Tuning a nanobody against a small ubiquitin-related modifier

The target was a small ubiquitin-related modifier (SUMO) from the bony fish group Clupeocephala. The site spanned several strands and neighboring loops rich in acidic residues. All structures and binding effects described here came from prediction, not measurement.

Target sequence: MCNQKWPGLHEGVKTENDHINLKVAGQDGSVVQFKIKRHTPLSKLMKAYCERQGLSIRQIRFRFDGQPINETDTPAQLEMEDEDTIDVFQQQTGGLC

Starting nanobody, numbered sequentially rather than by an antibody scheme: QVQLVESGGGLVQAEGSLRLSCLVSGDTSSVSAMGWYRQAPGKQREFVARIYKDGKTRYADSVRGRFTISKDNSKKTLYLQMGSLQPEDTAVYYCRLDSLRVYWGQGTQVTVSS

Computed backbone of the complex, before any changes:
């Protein structure tokens, strides 16, 4: 479990201009949808995704428009649109490969 | 289900132009956006351009002003018009469709020679 409590995210609900629905896509093409306030740091969404999927945040990276998402980035700062998609990549240093 | 087939890649000289096409087949009723990504040898796949259902567009800084994304809904085809091509644009270009799932095409090679 990630070190953060869920901050009141509600999957799949589209209700207010203050909120945005974002998709998070895994490398297999699967999509999970989250609702988040436009001014809430995306780190909350990233941690919620890891907790829900049973993934370690240290083993994955999140990108939007090809750019890594920083801990303090918000949907408003990145000018995200409703239904935009964040991409997840597994980042592992190749040990033995 | 949904399938994406790119075409239009090839070898072109620097400063040249190419137009990529991506034919979409299957159910497109839930599509929110379509786009192009590219991957050069030894590099991560990177975003190039996206067009939303309402026609808004977004571009990577490296291609803004040189590339134009467009779509023809009647033909279910996504386009990327690439102009002023440079050797650093050499990559495999992938069509992407954002829907209830993310779909990728198999890619088309673009090689820009100096």
């Amino acid at each position: 479990m990630c070190n953060q409590k869920w901050p009141g995210l509600h999957e799949g609900v589209k209700t207010e201009n203050d909120h945005i629905n974002l998709k998070v896509a895994g490398q297999d093409g699967s999509v999970v949808q989250f609702k988040i306030k436009r001014h809430t740091p995306l780190s909350k969404l990233m941690k919620a995704y890891c907790e829900r999927q049973g993934l370690s945040i240290r083993q994955i990276r999140f990108r939007f428009d090809g750019q890594p998402i920083n801990e303090t980035d918000t949907p408003a700062q990145l000018e995200m649109e409703d239904e935009d998609t964040i991409d997840v990549f597994q980042q592992q240093t190749g040990g033995l490969c | 289900q949904v399938q994406l087939v790119e075409s239009g890649g090839g070898l072109v000289q620097a400063e040249g132009s190419l137009r990529l096409s991506c034919l979409v087949s299957g159910d497109t009723s839930s599509v929110s956006a379509m786009g192009w990504y590219r991957q050069a040898p030894g590099k991560q796949r990177e975003f190039v351009a996206r067009i939303y259902k309402d026609g808004k567009t977004r571009y990577a800084d490296s291609v803004r002003g040189r590339f134009t994304i467009s779509k023809d809904n009647s033909k279910k085809t996504l386009y990327l018009q690439m102009g002023s091509l440079q050797p650093e644009d050499t990559a495999v270009y992938y069509c992407r469709l954002d829907s209830l799932r993310v779909y990728w095409g198999q890619g088309t090679q673009v090689t820009v020679s100096s």

Initially, the binder's CDR2 (Arg50, Tyr52, Lys56, Arg58) faced the target's Asp65, Glu81 and Asp84. CDR3 met the target's Lys23, Gly29 and Asp87, and CDR1 also reached Lys23. Each trial modified the best design so far, called the baseline.

The first trial, Ser32Thr + Tyr52His + Asp98Leu + Leu100Val, sent predicted binding sharply downward. Ser32 in CDR1 had hydrogen-bonded to the target's Lys23, and Tyr52 to its Asp84, which the shorter histidine might not reach. No reliable complex emerged, so no single substitution could be blamed.

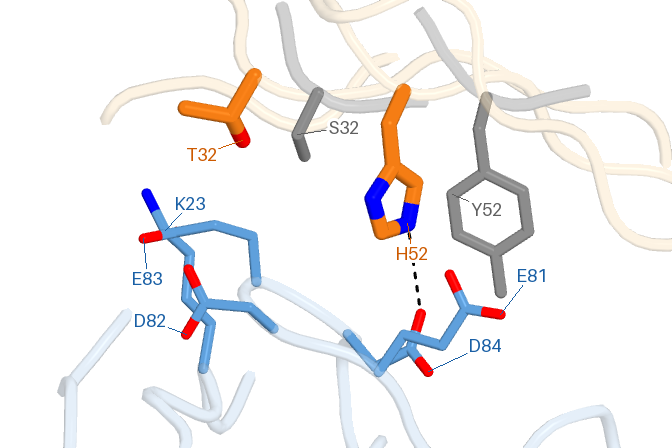
Tyr52His and Ser32Thr near the target's Lys23, Glu81 and Asp84, with old side chains gray, new ones orange and target residues blue. Each close-up shows one of several predicted models, with close polar atoms joined by dashes; some don't hold up in repeat predictions, and the text doesn't count them.

Introduced into the binder, Ser32Ala + Arg58Ser + Arg96Tyr + Leu100Met gave a much lower predicted affinity. Arg58 and Arg96 had formed salt bridges with the target's Asp65 and Asp87, respectively. Their neutral replacements could not pair charges, which may explain why the binder could not be placed with confidence.

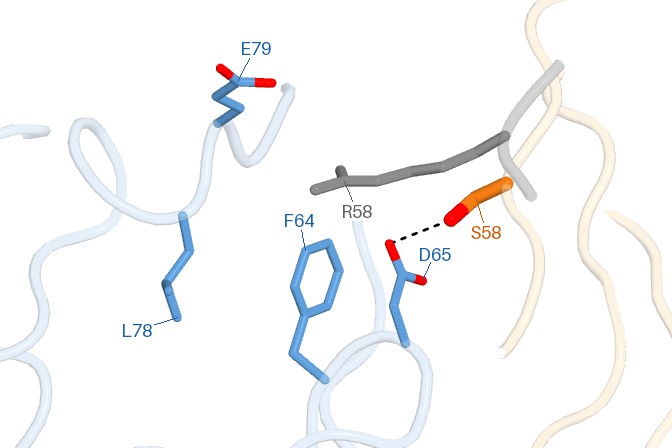
Arg58Ser beside the target's Phe64, Asp65, Leu78 and Glu79.

With Arg50Tyr + Tyr52His + Arg96Lys + Leu100Ile, modelled binding weakened greatly and the pose became uncertain. Lysine kept the charge at position 96, but tyrosine could not reproduce the salt bridge from Arg50 to the target's Asp65, one plausible cause among several.

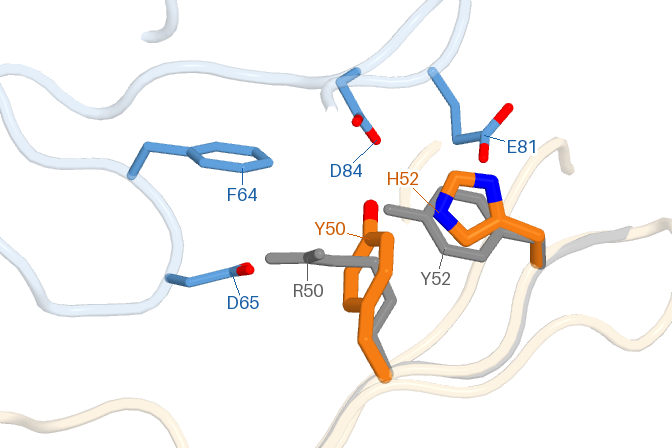
Tyr52His and Arg50Tyr, overlaid on the earlier pose, near the target's Asp65, Glu81 and Asp84.

Predicted binding under Arg50Gln + Lys56Asn + Arg58Tyr + Arg101Met was severely impaired, with no dependable pose. These substitutions stripped positive charge from CDR2, where it had paired with the target's Asp65 and Glu81. They also removed the CDR3 arginine that had hydrogen-bonded to the backbone of the target's Asp28.

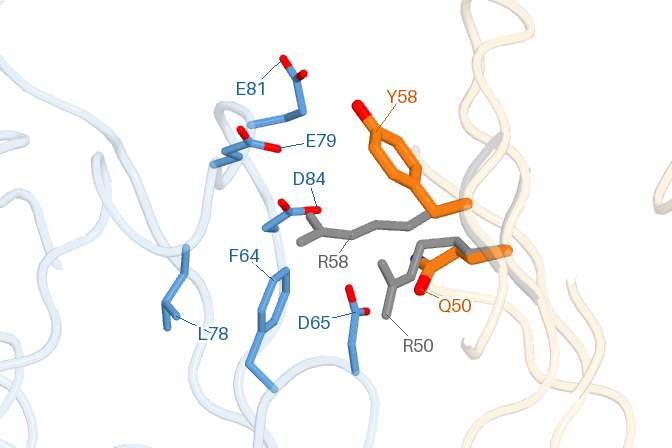
Arg58Tyr and Arg50Gln, overlaid on the earlier pose, near the target's Phe64, Asp65 and Asp84.

The Arg58Gly variant was predicted to bind far less strongly. Arg58 had rested against the target's Phe64 and Asp65, formed a salt bridge with Asp65, and hydrogen-bonded to the backbone of Leu78 and Glu79. Glycine made no lasting contact, and a new hydrogen bond from framework Tyr37 to the target's Asp87 did not compensate. This lone substitution suggested that the long, charged side chain was an anchor.

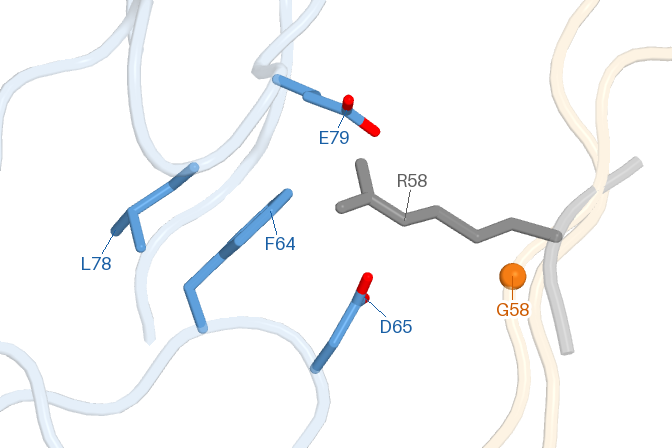
Arg58Gly beside the target's Phe64, Asp65, Leu78 and Glu79.

Leu100Asn, placed in CDR3, seemed favorable to predicted binding and became the baseline. Both leucine and asparagine only grazed the target's Val31, so the contacts did not explain the gain.

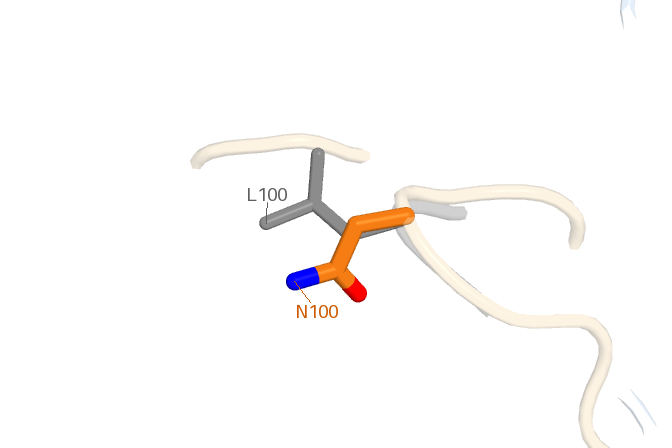
Leu100Asn, with no target residue close enough to be drawn.

Arg50Lys + Tyr52Phe + Asn100Asp moved predicted binding upward. Lys50 kept the salt bridges that Arg50 had made in the baseline, to the target's Asp65 and Asp84. Phe52 still lay against the target's Glu81 and Asp84 but lacked tyrosine's hydrogen bond, Asp100 stayed peripheral, and Arg58 lost its hydrogen bonds to the target's backbone. The contacts offered no clear reason for the gain, but all three substitutions were carried forward.

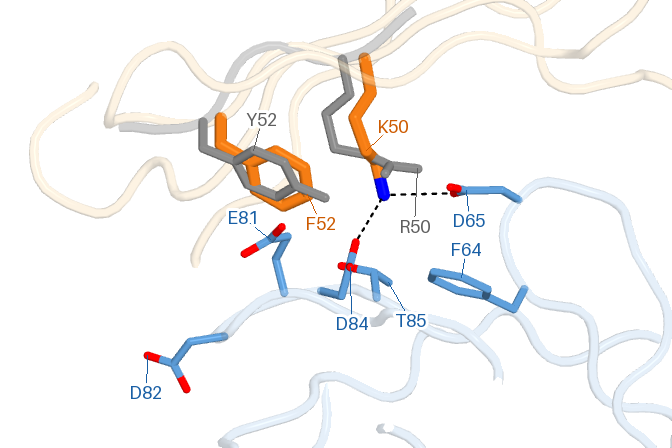
Tyr52Phe and Arg50Lys near the target's Asp65, Glu81 and Asp84.

Introducing Arg96Tyr + Ser99Tyr + Arg101Ser greatly compromised the computed affinity and left no trustworthy complex. In the baseline, Arg96 had paired with the target's Asp87, the Ser99 backbone had bonded to its Lys23, and Arg101 had engaged its Asp28 and Gly29. Losing both arginines while adding bulky rings may have unseated CDR3.

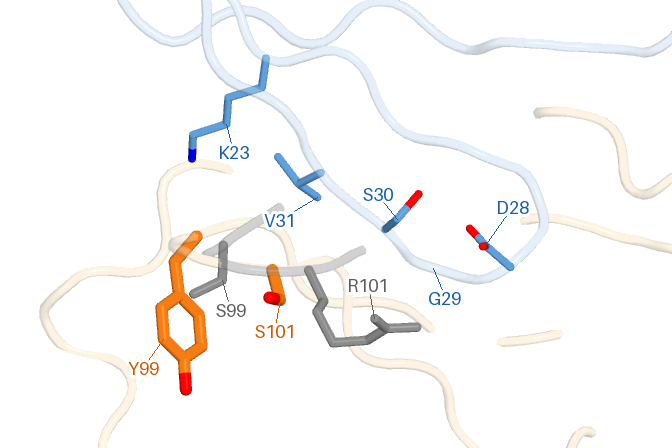
Arg101Ser and Ser99Tyr near the target's Lys23, Asp28, Gly29 and Val31.

With Lys50Arg alone, predicted binding weakened sharply. Lysine had bridged the target's Asp65 and Asp84, whereas arginine reached only Asp65, and Phe52 lost its packing against the target's Glu81. Charge was unchanged, so side-chain shape probably mattered in this setting.

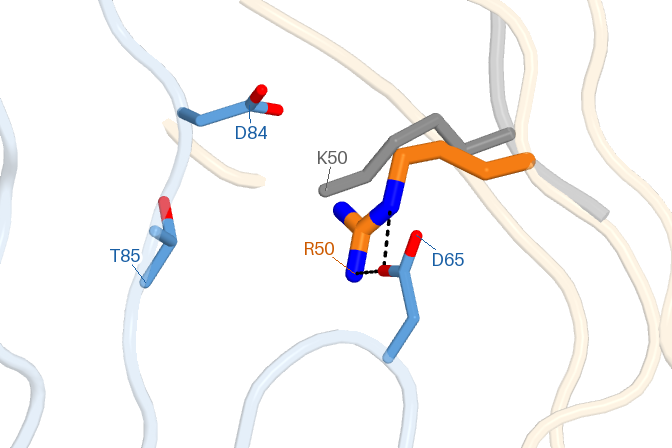
Lys50Arg near the target's Asp65, Asp84 and Thr85.

Modelled binding under Lys50Met + Phe52Trp + Arg101Lys was badly impaired, and the binder's placement was unresolved. Methionine had roughly lysine's length but no charge to offer the target's Asp65 and Asp84. Tryptophan's bulk or the loss of Arg101 could also have contributed.

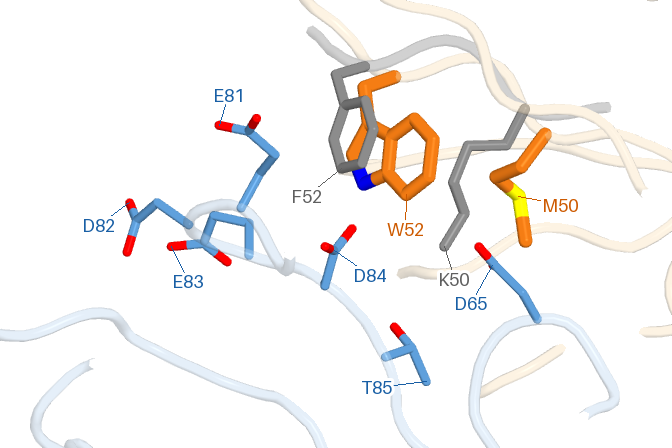
Phe52Trp and Lys50Met near the target's Asp65, Glu81 and Asp84.

The Arg58Lys + Arg96Leu + Asp98Glu + Asp100Asn variant was expected to bind much less strongly, and it yielded no credible pose. Leucine could not replace the salt bridge from Arg96 to the target's Asp87. Lysine kept the charge with which Arg58 had by now engaged the target's Asp65 and Asp84, but its adequacy could not be judged amid the other changes.

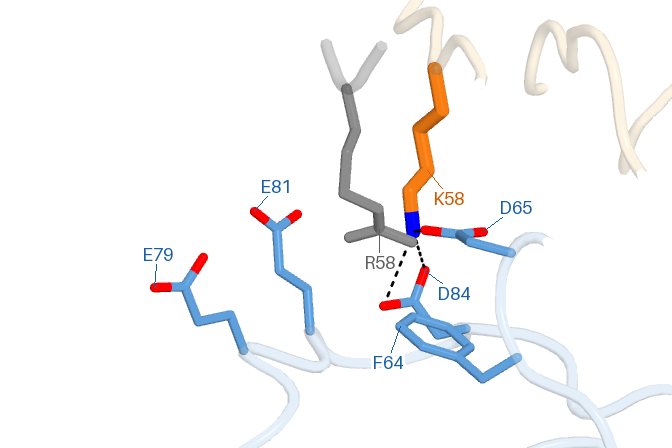
Arg58Lys near the target's Phe64, Asp65 and Asp84.

Ser30Asn + Asp98Ala + Asp100Asn appeared highly unfavorable to predicted binding. The binder's positions 30 and 100 stayed marginal, while Ala98 could not keep aspartate's hydrogen bond to the target's Thr85. That loss was the likeliest cause, though it was not isolated, and Arg58 regaining a bond to the backbone of the target's Glu79 did not offset the decline.

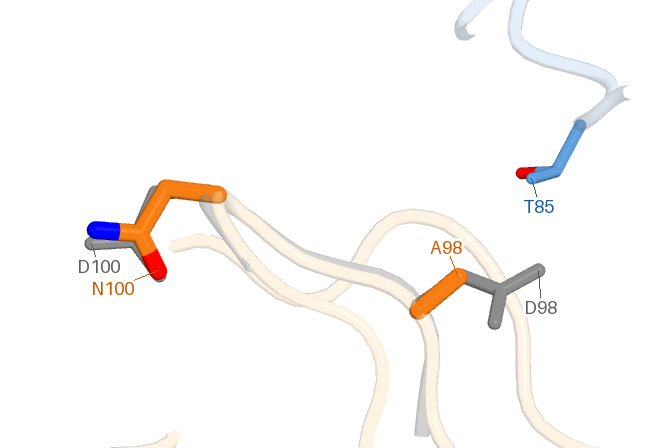
Asp98Ala and Asp100Asn, with the target's Thr85.

Lys50Arg + Phe52Tyr + Asp54Lys took predicted binding downward. Tyr52 restored a hydrogen bond to the target's Asp84, but positions 50 and 58 both lost their salt bridges to it, and Lys54 found no steady partner. The decline was smaller than with Lys50Arg alone, hinting that the neighbors of position 50 mattered.

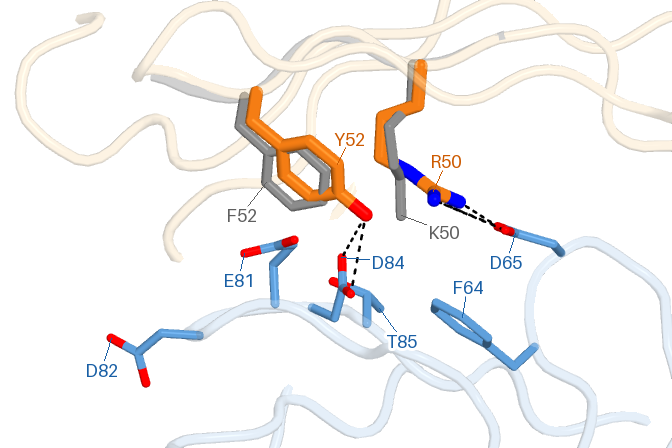
Phe52Tyr and Lys50Arg near the target's Asp65, Glu81 and Asp84.

Once introduced, Lys50Gly + Asp98Asn + Asp100Arg + Arg101Asn cut the predicted affinity steeply, leaving the binding mode undefined. Glycine offered nothing to the target's Asp65 and Asp84, and the side chains that had bonded to its Thr85 and Asp28 were both replaced. An added arginine at peripheral position 100 did not rescue the set.

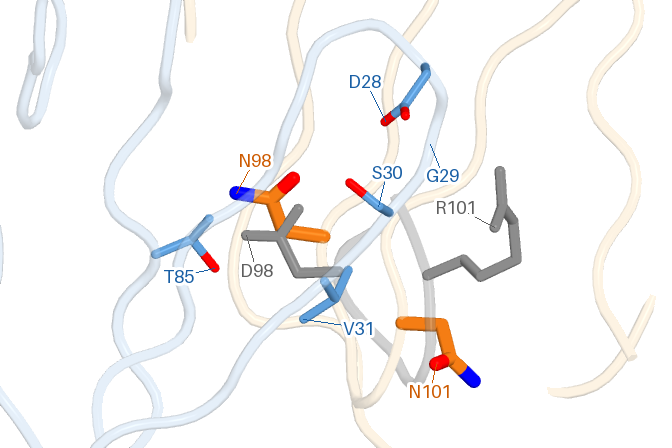
Arg101Asn and Asp98Asn near the target's Asp28, Gly29 and Thr85.

With Phe52Asp + Asp98Phe + Ser99Gln, computed binding fell greatly. Where phenylalanine had packed, Asp52 put a negative charge beside the target's Glu81, probably causing repulsion. Phe98 leaned on the target's Thr85 without hydrogen bonding, and positions 32 and 99 lost their bonds to its Lys23. New framework contacts from Tyr37, Gln44 and Phe47 did not make up for this.

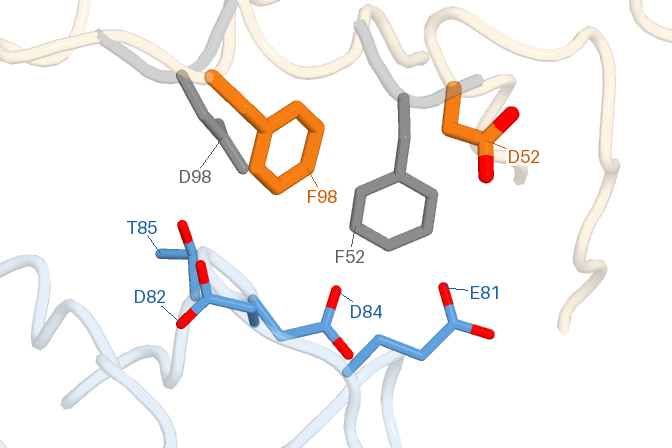
Phe52Asp and Asp98Phe near the target's Glu81, Asp84 and Thr85.

Predicted binding under Lys50Arg + Phe52Arg + Lys56Gly + Asp100Asn was improved, and the set was kept. Where phenylalanine had only packed, Arg52 formed salt bridges with the target's Glu81 and Asp84 and hydrogen-bonded to the backbone of Glu79. It plausibly took over as Gly56 gave up the bridge to Glu81 and positions 50 and 58 let go of Asp84, although no variant tested it alone. Tyr37 gained a bond to the target's Asp87, while the binder's Asp54 now sat close to the like-charged Glu81.

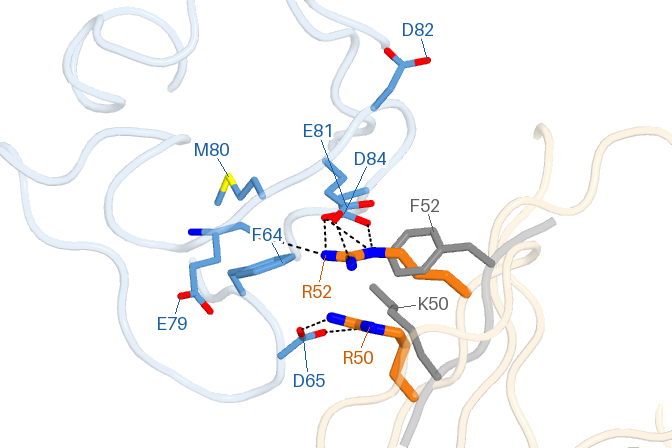
Phe52Arg and Lys50Arg near the target's Asp65, Glu79, Glu81 and Asp84.

That variant was the best overall, with a confidently modelled interface and far better predicted binding than the start. Its net changes were Tyr52Arg + Lys56Gly + Leu100Asn.

Final sequence: QVQLVESGGGLVQAEGSLRLSCLVSGDTSSVSAMGWYRQAPGKQREFVARIRKDGGTRYADSVRGRFTISKDNSKKTLYLQMGSLQPEDTAVYYCRLDSNRVYWGQGTQVTVSS

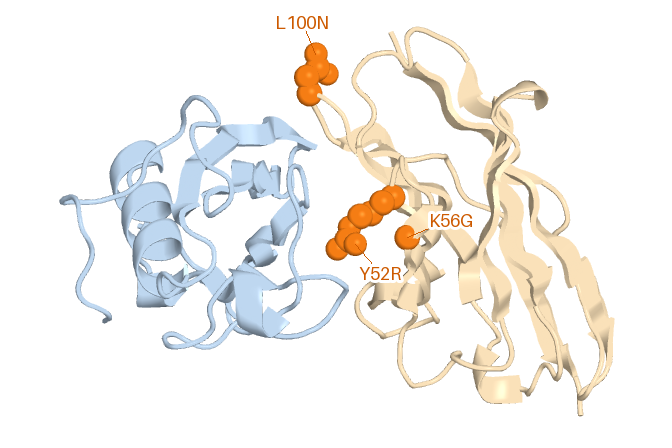
The final complex, with the target pale blue, the binder pale orange and side chains that differ from the start as orange spheres.

The predictions favored positive charge in CDR2, placed to reach the target's Asp65, Glu81 and Asp84. Arg58 had the most direct support as an anchor. Position 50 suited a basic residue, with lysine preferred beside Phe52 and arginine workable beside Arg52. Position 52 accepted tyrosine or phenylalanine, but the best design used arginine there and did without Lys56.

Elsewhere, the favored designs kept Arg96 for the target's Asp87, Asp98 for its Thr85, Arg101 for the backbone of its Asp28, and small serines at 32 and 99 beside its Lys23. Backbone pairing between Val102 and the target's Gly29 also persisted. Support for these positions came only from contacts and combined substitutions. At position 100, a small polar residue was preferred to leucine. The predictions argued against neutralizing positions 50, 58 or 96, putting an acid at 52, or giving up the hydrogen bond at 98.